Q: The target is S-adenosylmethionine decarboxylase proenzyme from Katanobacteria: MKIKKYHQIFDIDNCNKNIKDDQILRDTLQKIAAEVGTKVSEGPVNEECSPENSGYSGLCVVEHARVALQASGETNTIHADIFSFKEWDKEKILKLLLDTFSTKTSEVKNKEMWWG

The starting minibinder is: SEYDELIRKAKELLEEIEKDEEKDPRELVRKYFYRISLFAAAVNGMKPVTAFDGLMIVKAFDIKTVEDVKEFLRDELESILEFIERKKREAEN

The two are predicted to dock like this:
Amino acid sequence: MKIKKYHQIFDIDNCNKNIKDDQILRDTLQKIAAEVGTKVSEGPVNEECSPENSGYSGLCVVEHARVALQASGETNTIHADIFSFKEWDKEKILKLLLDTFSTKTSEVKNKEMWWG
Amino acid sequence: SEYDELIRKAKELLEEIEKDEEKDPRELVRKYFYRISLFAAAVNGMKPVTAFDGLMIVKAFDIKTVEDVKEFLRDELESILEFIERKKREAEN
């Protein structure tokens, strides 16, 4: 059986101060999960925050996808990793992340792949 | 070439999966899905996916038997071989 799988990895550096706001990070993770999953399942959301390292690591699992969002206040970077066997609007995710975290000096890397 | 080496290694992995006598379908996914994803990741310069991602898929599509899991894993490797072959042709043109 051939099942198409979709993977998007996104990295932004030189982020604005929003990467240090745990509530904005949590809200962003949930917005990504809602866009990727057409119906939010009761899957777990797991978060880890480290004030000493100014870090956030969130994971959201929906029925057909998982979304990871990682931020570092020390390096001023954010990383998103999305895997699903259903397609989503990748440009909408890109716009969300850029609008929320980028600055004029941010370097943005967005890698997309599918196989199956 | 680097593509030829990836193709050779992917074919070796396919043979390994076919010969595996594991009786637990979930153990086949845990054992092989990550390793299959390494080939896709290598060609795209991306990170591999996880055994959990494989288990998520087989659960969602109700893939229950050893035979059906092996077919799924075979189809994955064949899709990746096709992808690597396409990338090889693009690099030569």

A: None of these binders has been made or assayed, so all structures and outcomes are predictions.

Q: What does M46P do in the loop after the binder's second helix?

A: Predicted affinity decreases. Binder Met46 lies against the target's His7, Ile9, Lys111 and Met113, and with proline there is no reliably placed complex. Proline probably cannot reach across that strand surface, and it may also bend the loop unfavorably.

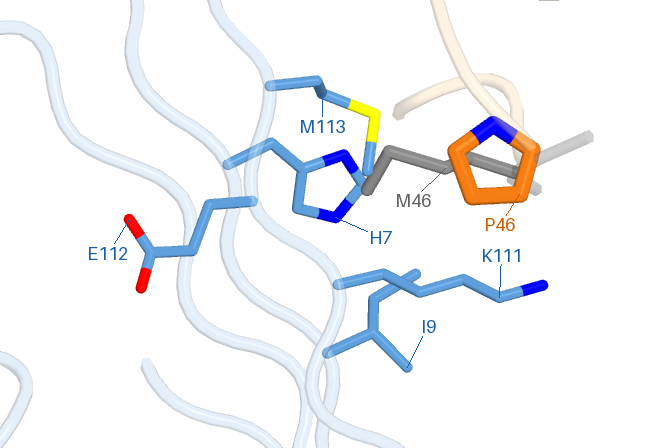
M46P, with the old side chain in gray, the new one in orange, and target His7, Ile9, Lys111, Glu112 and Met113 in blue. The close-ups each come from a single predicted structure, whose polar contacts are dashed; some don't hold up in repeat predictions, and the text doesn't count them.

Q: What about F33E, in the second helix itself?

A: It is predicted to be harmful. Binder Phe33 only grazes target Lys5, yet with glutamate the binding arrangement becomes uncertain. So faint a contact explains little, though the ring may support the binder's own packing.

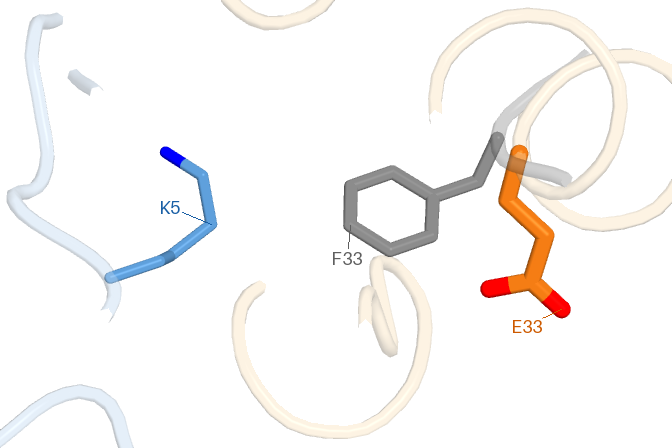
F33E near target Lys5, with the variant superimposed on the earlier design's pose.

Q: How does D53L fare in the third helix?

A: The calculation disfavors it. Binder Asp53 forms a salt bridge with target Arg66 and touches target Phe83, whereas the leucine variant cannot be placed with confidence. Leucine is similar in shape but uncharged, which suggests that pairing with the arginine matters.

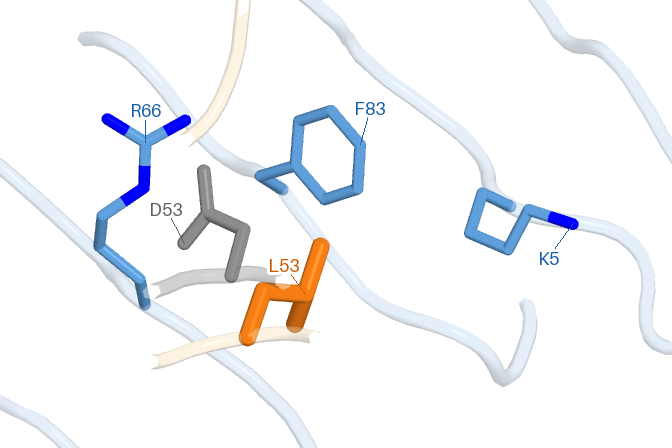
D53L with target Lys5, Arg66 and Phe83.

Q: And D53Y at the same position?

A: Predicted affinity decreases again, and no dependable complex emerges. Tyrosine could in principle stack against target Arg66 or Phe83, but an aromatic ring apparently cannot replace the negative charge. The starting sequence remains the best design so far.

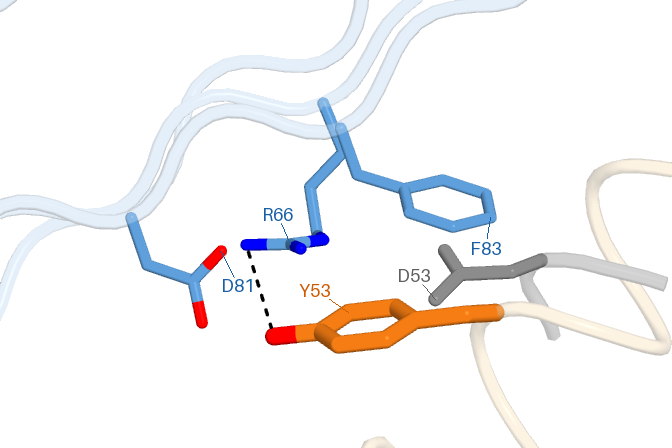
D53Y with target Arg66, Asp81 and Phe83.

Q: What happens with E76D in the fourth helix?

A: Predicted affinity increases greatly, making this the best design so far. Like glutamate, binder Asp76 forms a salt bridge with target Lys5 and a hydrogen bond with target Trp115, but its packing shifts from the lysine to the tryptophan.

Elsewhere, binder Phe33 settles against target Lys5, and binder Glu71 and Ser79 gain hydrogen bonds to the backbone of target Met1 and Gly116, respectively. The salt bridge from binder Glu82 to target Lys2 is lost. A side chain one carbon shorter may let the helix sit more snugly while keeping both polar partners. The following variants carry E76D.

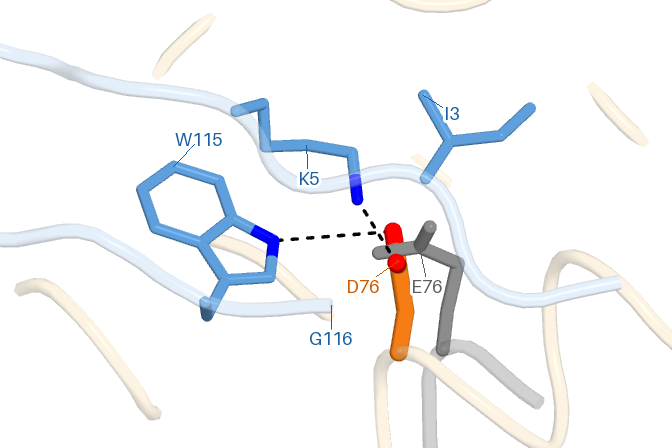
E76D among target Ile3, Lys5, Trp115 and Gly116.

Q: What is the effect of F61Y in the third helix?

A: It is predicted to be harmless, but offers no clear gain and is not kept. Binder Phe61 rests on target Ile3 and Phe85. Tyrosine retains both and adds target Met1, while binder Met56 picks up target Phe85. The ring seems to do the useful work, with the hydroxyl simply tolerated.

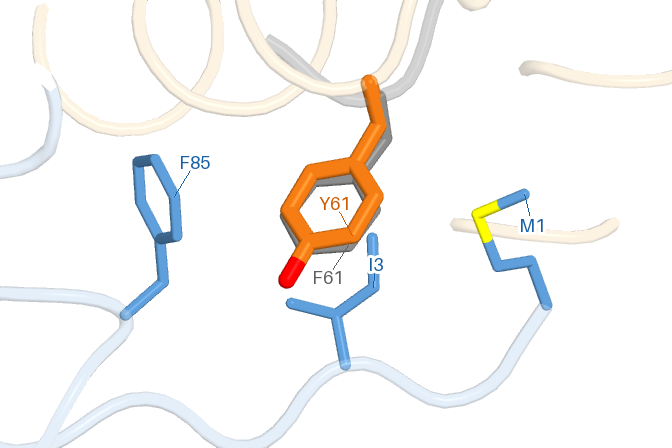
F61Y beside target Met1, Ile3 and Phe85.

Q: How about F61V?

A: This variant is disfavored by the calculation. The valine touches target Met1 and Ile3 but no longer reaches target Phe85. Other contacts shift too, with binder Val49 trading target His7 for Asp81. A small branched side chain probably cannot span this hydrophobic patch as a ring does.

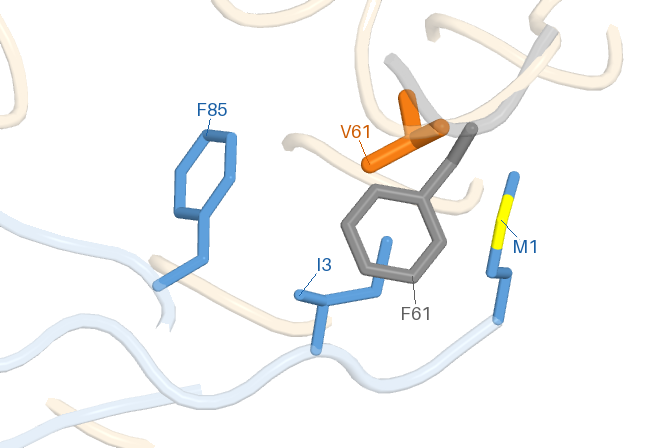
F61V beside target Met1, Ile3 and Phe85.

Q: What does D76W do?

A: Predicted affinity decreases sharply. Binder Asp76 has polar bonds to target Lys5 and Trp115, while the tryptophan variant finds no convincing placement. The new side chain cannot form the salt bridge and is probably too bulky for a site where even glutamate does worse than aspartate.

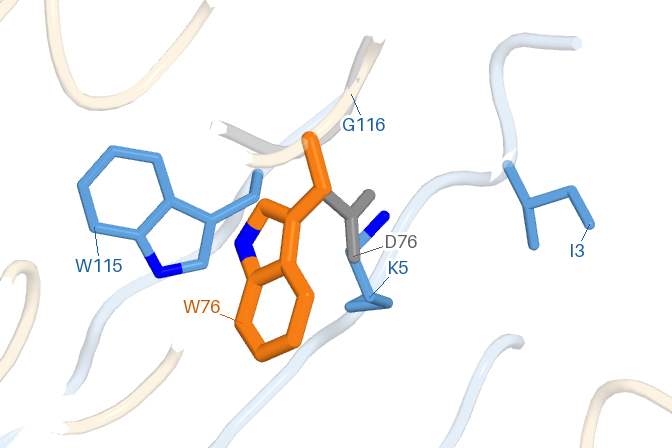
D76W among target Ile3, Lys5, Trp115 and Gly116.

Q: Returning to binder position 61, what about F61E?

A: It is predicted to be very harmful. The ring that covers target Ile3 and Phe85 is gone, and the binder's position becomes unclear. Burying a carboxylate against these nonpolar residues is likely to be costly, which would explain why glutamate fares worse than valine.

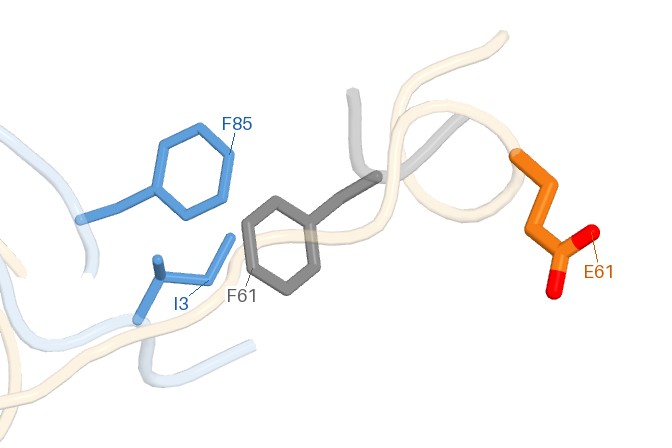
F61E near target Ile3 and Phe85, with the variant superimposed on the earlier design's pose.

Q: How does A40I fare in the second helix?

A: Predicted affinity is essentially unchanged, so alanine stays. Binder Ala40 already meets target Met113 and Trp115, and isoleucine meets the same pair. There appears to be room for a larger hydrophobic group, although size alone brings no benefit.

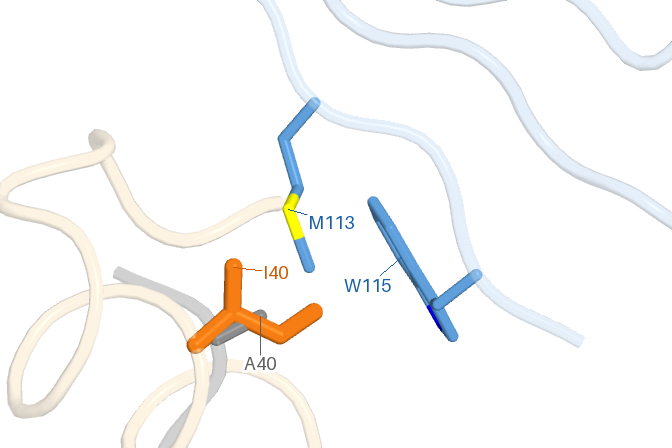
A40I next to target Met113 and Trp115.

Q: And M46I in the loop?

A: It is predicted to be harmless, without displacing the best design so far. Binder Met46 here spans target His7, Gln8, Ile9, Lys111, Glu112 and Met113, and isoleucine keeps all but Gln8. Binder Lys47 gains a salt bridge with target Asp81, while binder Asp76 loses its hydrogen bond to target Trp115. Another medium-sized aliphatic residue seems able to fill this spot.

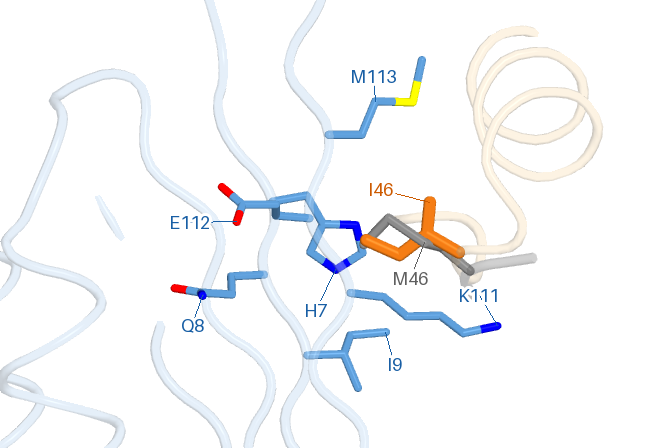
M46I with target His7, Gln8, Ile9, Lys111, Glu112 and Met113.

Q: What does M46Y do there?

A: Predicted affinity decreases. Of methionine's partners, tyrosine retains only target Ile9 and Lys111, and the binder's own Phe83 loses contact with target Met113. The rigid ring probably follows this surface less well than methionine or isoleucine.

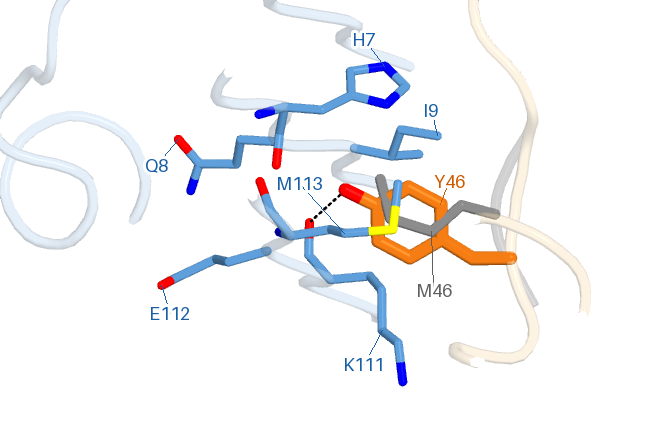
M46Y with target His7, Gln8, Ile9, Lys111, Glu112 and Met113.

Q: What is the result of D76N?

A: The calculation disfavors it. Binder Asn76 forms hydrogen bonds with target Lys5 and Trp115, but lacks aspartate's salt bridge and its packing against the tryptophan. Binder Phe83 also leaves target Met113. Since asparagine and aspartate are nearly the same size, the comparison points to the value of the negative charge.

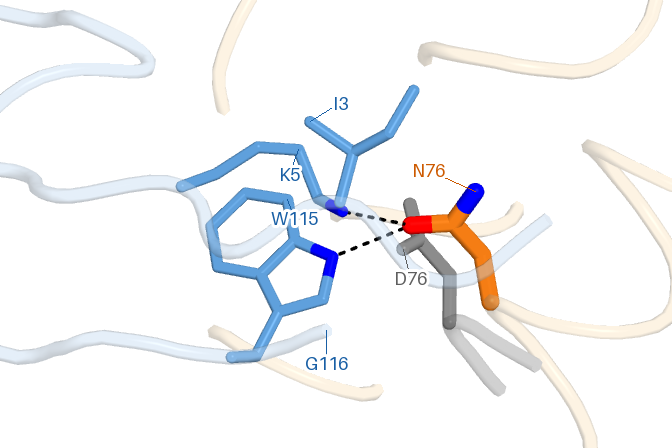
D76N among target Ile3, Lys5, Trp115 and Gly116.

Q: Back in the second helix, what about F33R?

A: It is strongly disfavored by the calculation. In the best design so far, binder Phe33 lies against target Lys5 and Phe83, and with arginine the modelled complex is unreliable. Repulsion from the lysine may contribute, but glutamate is also disfavored here, so losing the hydrophobic ring is the likelier common cause.

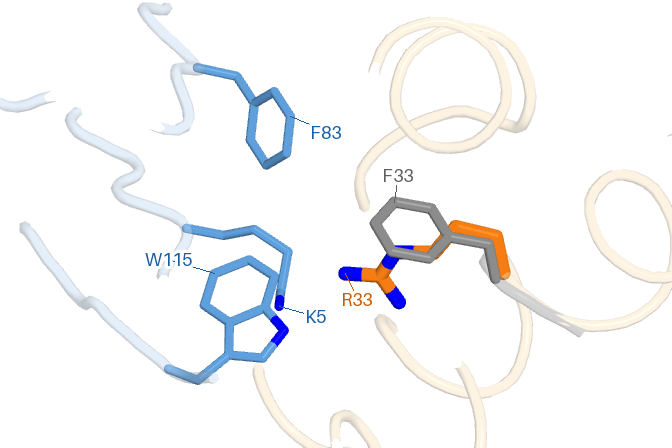
F33R with target Lys5, Phe83 and Trp115.

Q: What happens with E71V in the fourth helix?

A: Predicted affinity stays about level, and the mutation is not carried forward. Binder Glu71 forms a hydrogen bond with the backbone of target Met1, a residue that valine only brushes. That bond, at a possibly mobile chain end, seems to add little. The contact between binder Phe83 and target Met113 disappears here as well, so its loss alone is unlikely to explain the M46Y and D76N results.

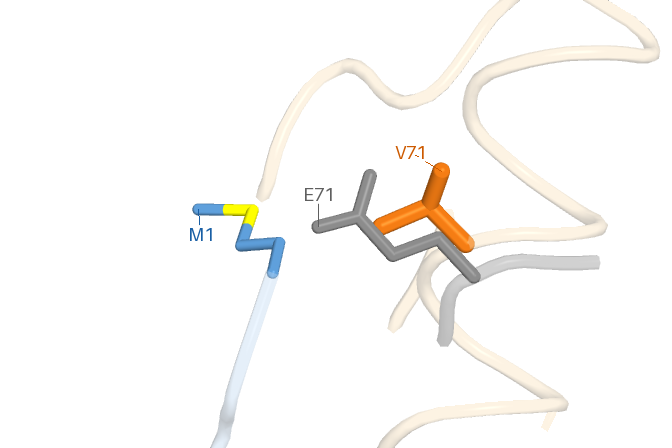
E71V near target Met1.

Q: How does K47P fare in the loop?

A: It is predicted to be helpful, and joins E76D in the best design so far. Binder Lys47 touches target Ile9, while proline lies against both His7 and Ile9, although binder Met46 loses contact with target Met113. Proline offers a compact nonpolar surface and restricts the backbone, which may hold the loop in a shape suited to the target's strand.

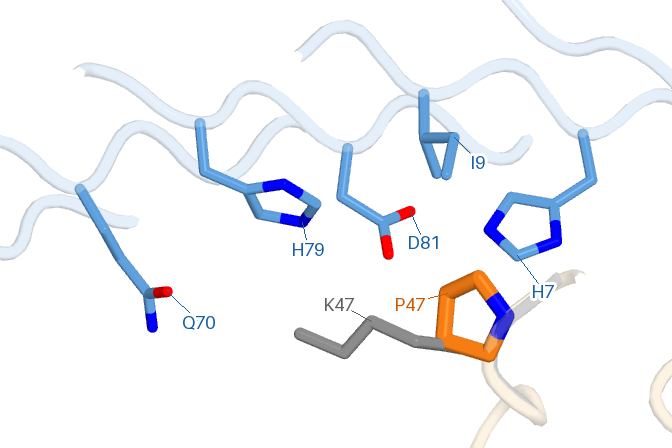
K47P with target His7, Ile9, Gln70, His79 and Asp81.

Q: And V49P, further along that loop?

A: The calculation is about neutral on it, so valine stays. Both residues contact target His7, Phe83 and Trp115. Binder Met46 and Asp76 gain packing against target Gln8 and Lys5, respectively, but binder Phe33 loses its target contacts and binder Gly45 loses its backbone hydrogen bond to target Lys111. These shifts may offset each other, and either compact side chain appears to fit.

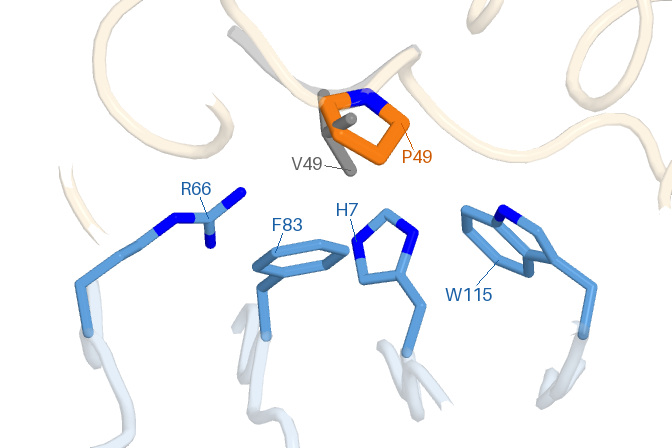
V49P with target His7, Arg66, Phe83 and Trp115.

Q: What does A40L do in the second helix?

A: Predicted affinity increases, and the mutation is kept. With Pro47 in place, binder Ala40 reaches only target Met113, whereas leucine covers both Met113 and Trp115. Binder Met46 also regains target Met113, while binder Phe33 loses target Phe83.

Isoleucine reaches the same pair without a gain, so the contacts alone do not explain the difference. Leucine branches farther from the backbone and may suit the helix and the gap better, but the two variants also differ at binder position 47.

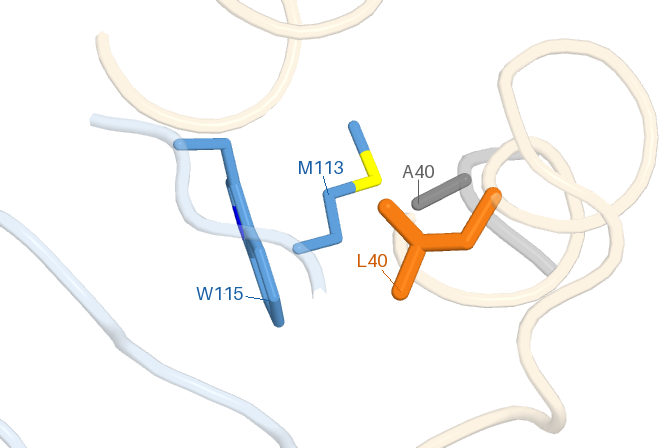
A40L next to target Met113 and Trp115.

Q: Which design is best overall?

A: The one combining A40L, K47P and E76D. Its predicted affinity is far higher than that of the start, and its interface is modelled with confidence. Its sequence is: SEYDELIRKAKELLEEIEKDEEKDPRELVRKYFYRISLFLAAVNGMPPVTAFDGLMIVKAFDIKTVEDVKEFLRDDLESILEFIERKKREAEN

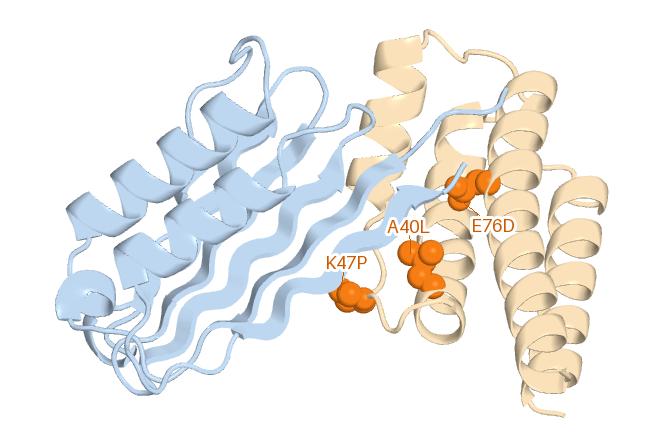
The final complex, with the target in pale blue, the binder in pale orange, and the side chains changed by A40L, K47P and E76D as orange spheres.

Q: What does this target want from a binder?

A: The predictions favor a largely hydrophobic face with two well-placed negative charges: binder Asp53 against target Arg66, and binder Asp76 against target Lys5 and Trp115. Every uncharged replacement tried at these positions is disfavored, and at 76 the shorter acid is much preferred.

For packing, they favor phenylalanine at binder position 33, and phenylalanine or tyrosine at 61 to cover target Ile3 and Phe85. Leucine at binder position 40 suits target Met113 and Trp115. In the binder loop that crosses the target's strands, they favor methionine or isoleucine at 46, proline at 47, and a compact valine or proline at 49.

The binder substitutions they advise against are glutamate or arginine at 33, valine or glutamate at 61, and proline or tyrosine at 46. Proline needs judging site by site, since within one loop it is predicted to be harmful at 46, helpful at 47 and harmless at 49.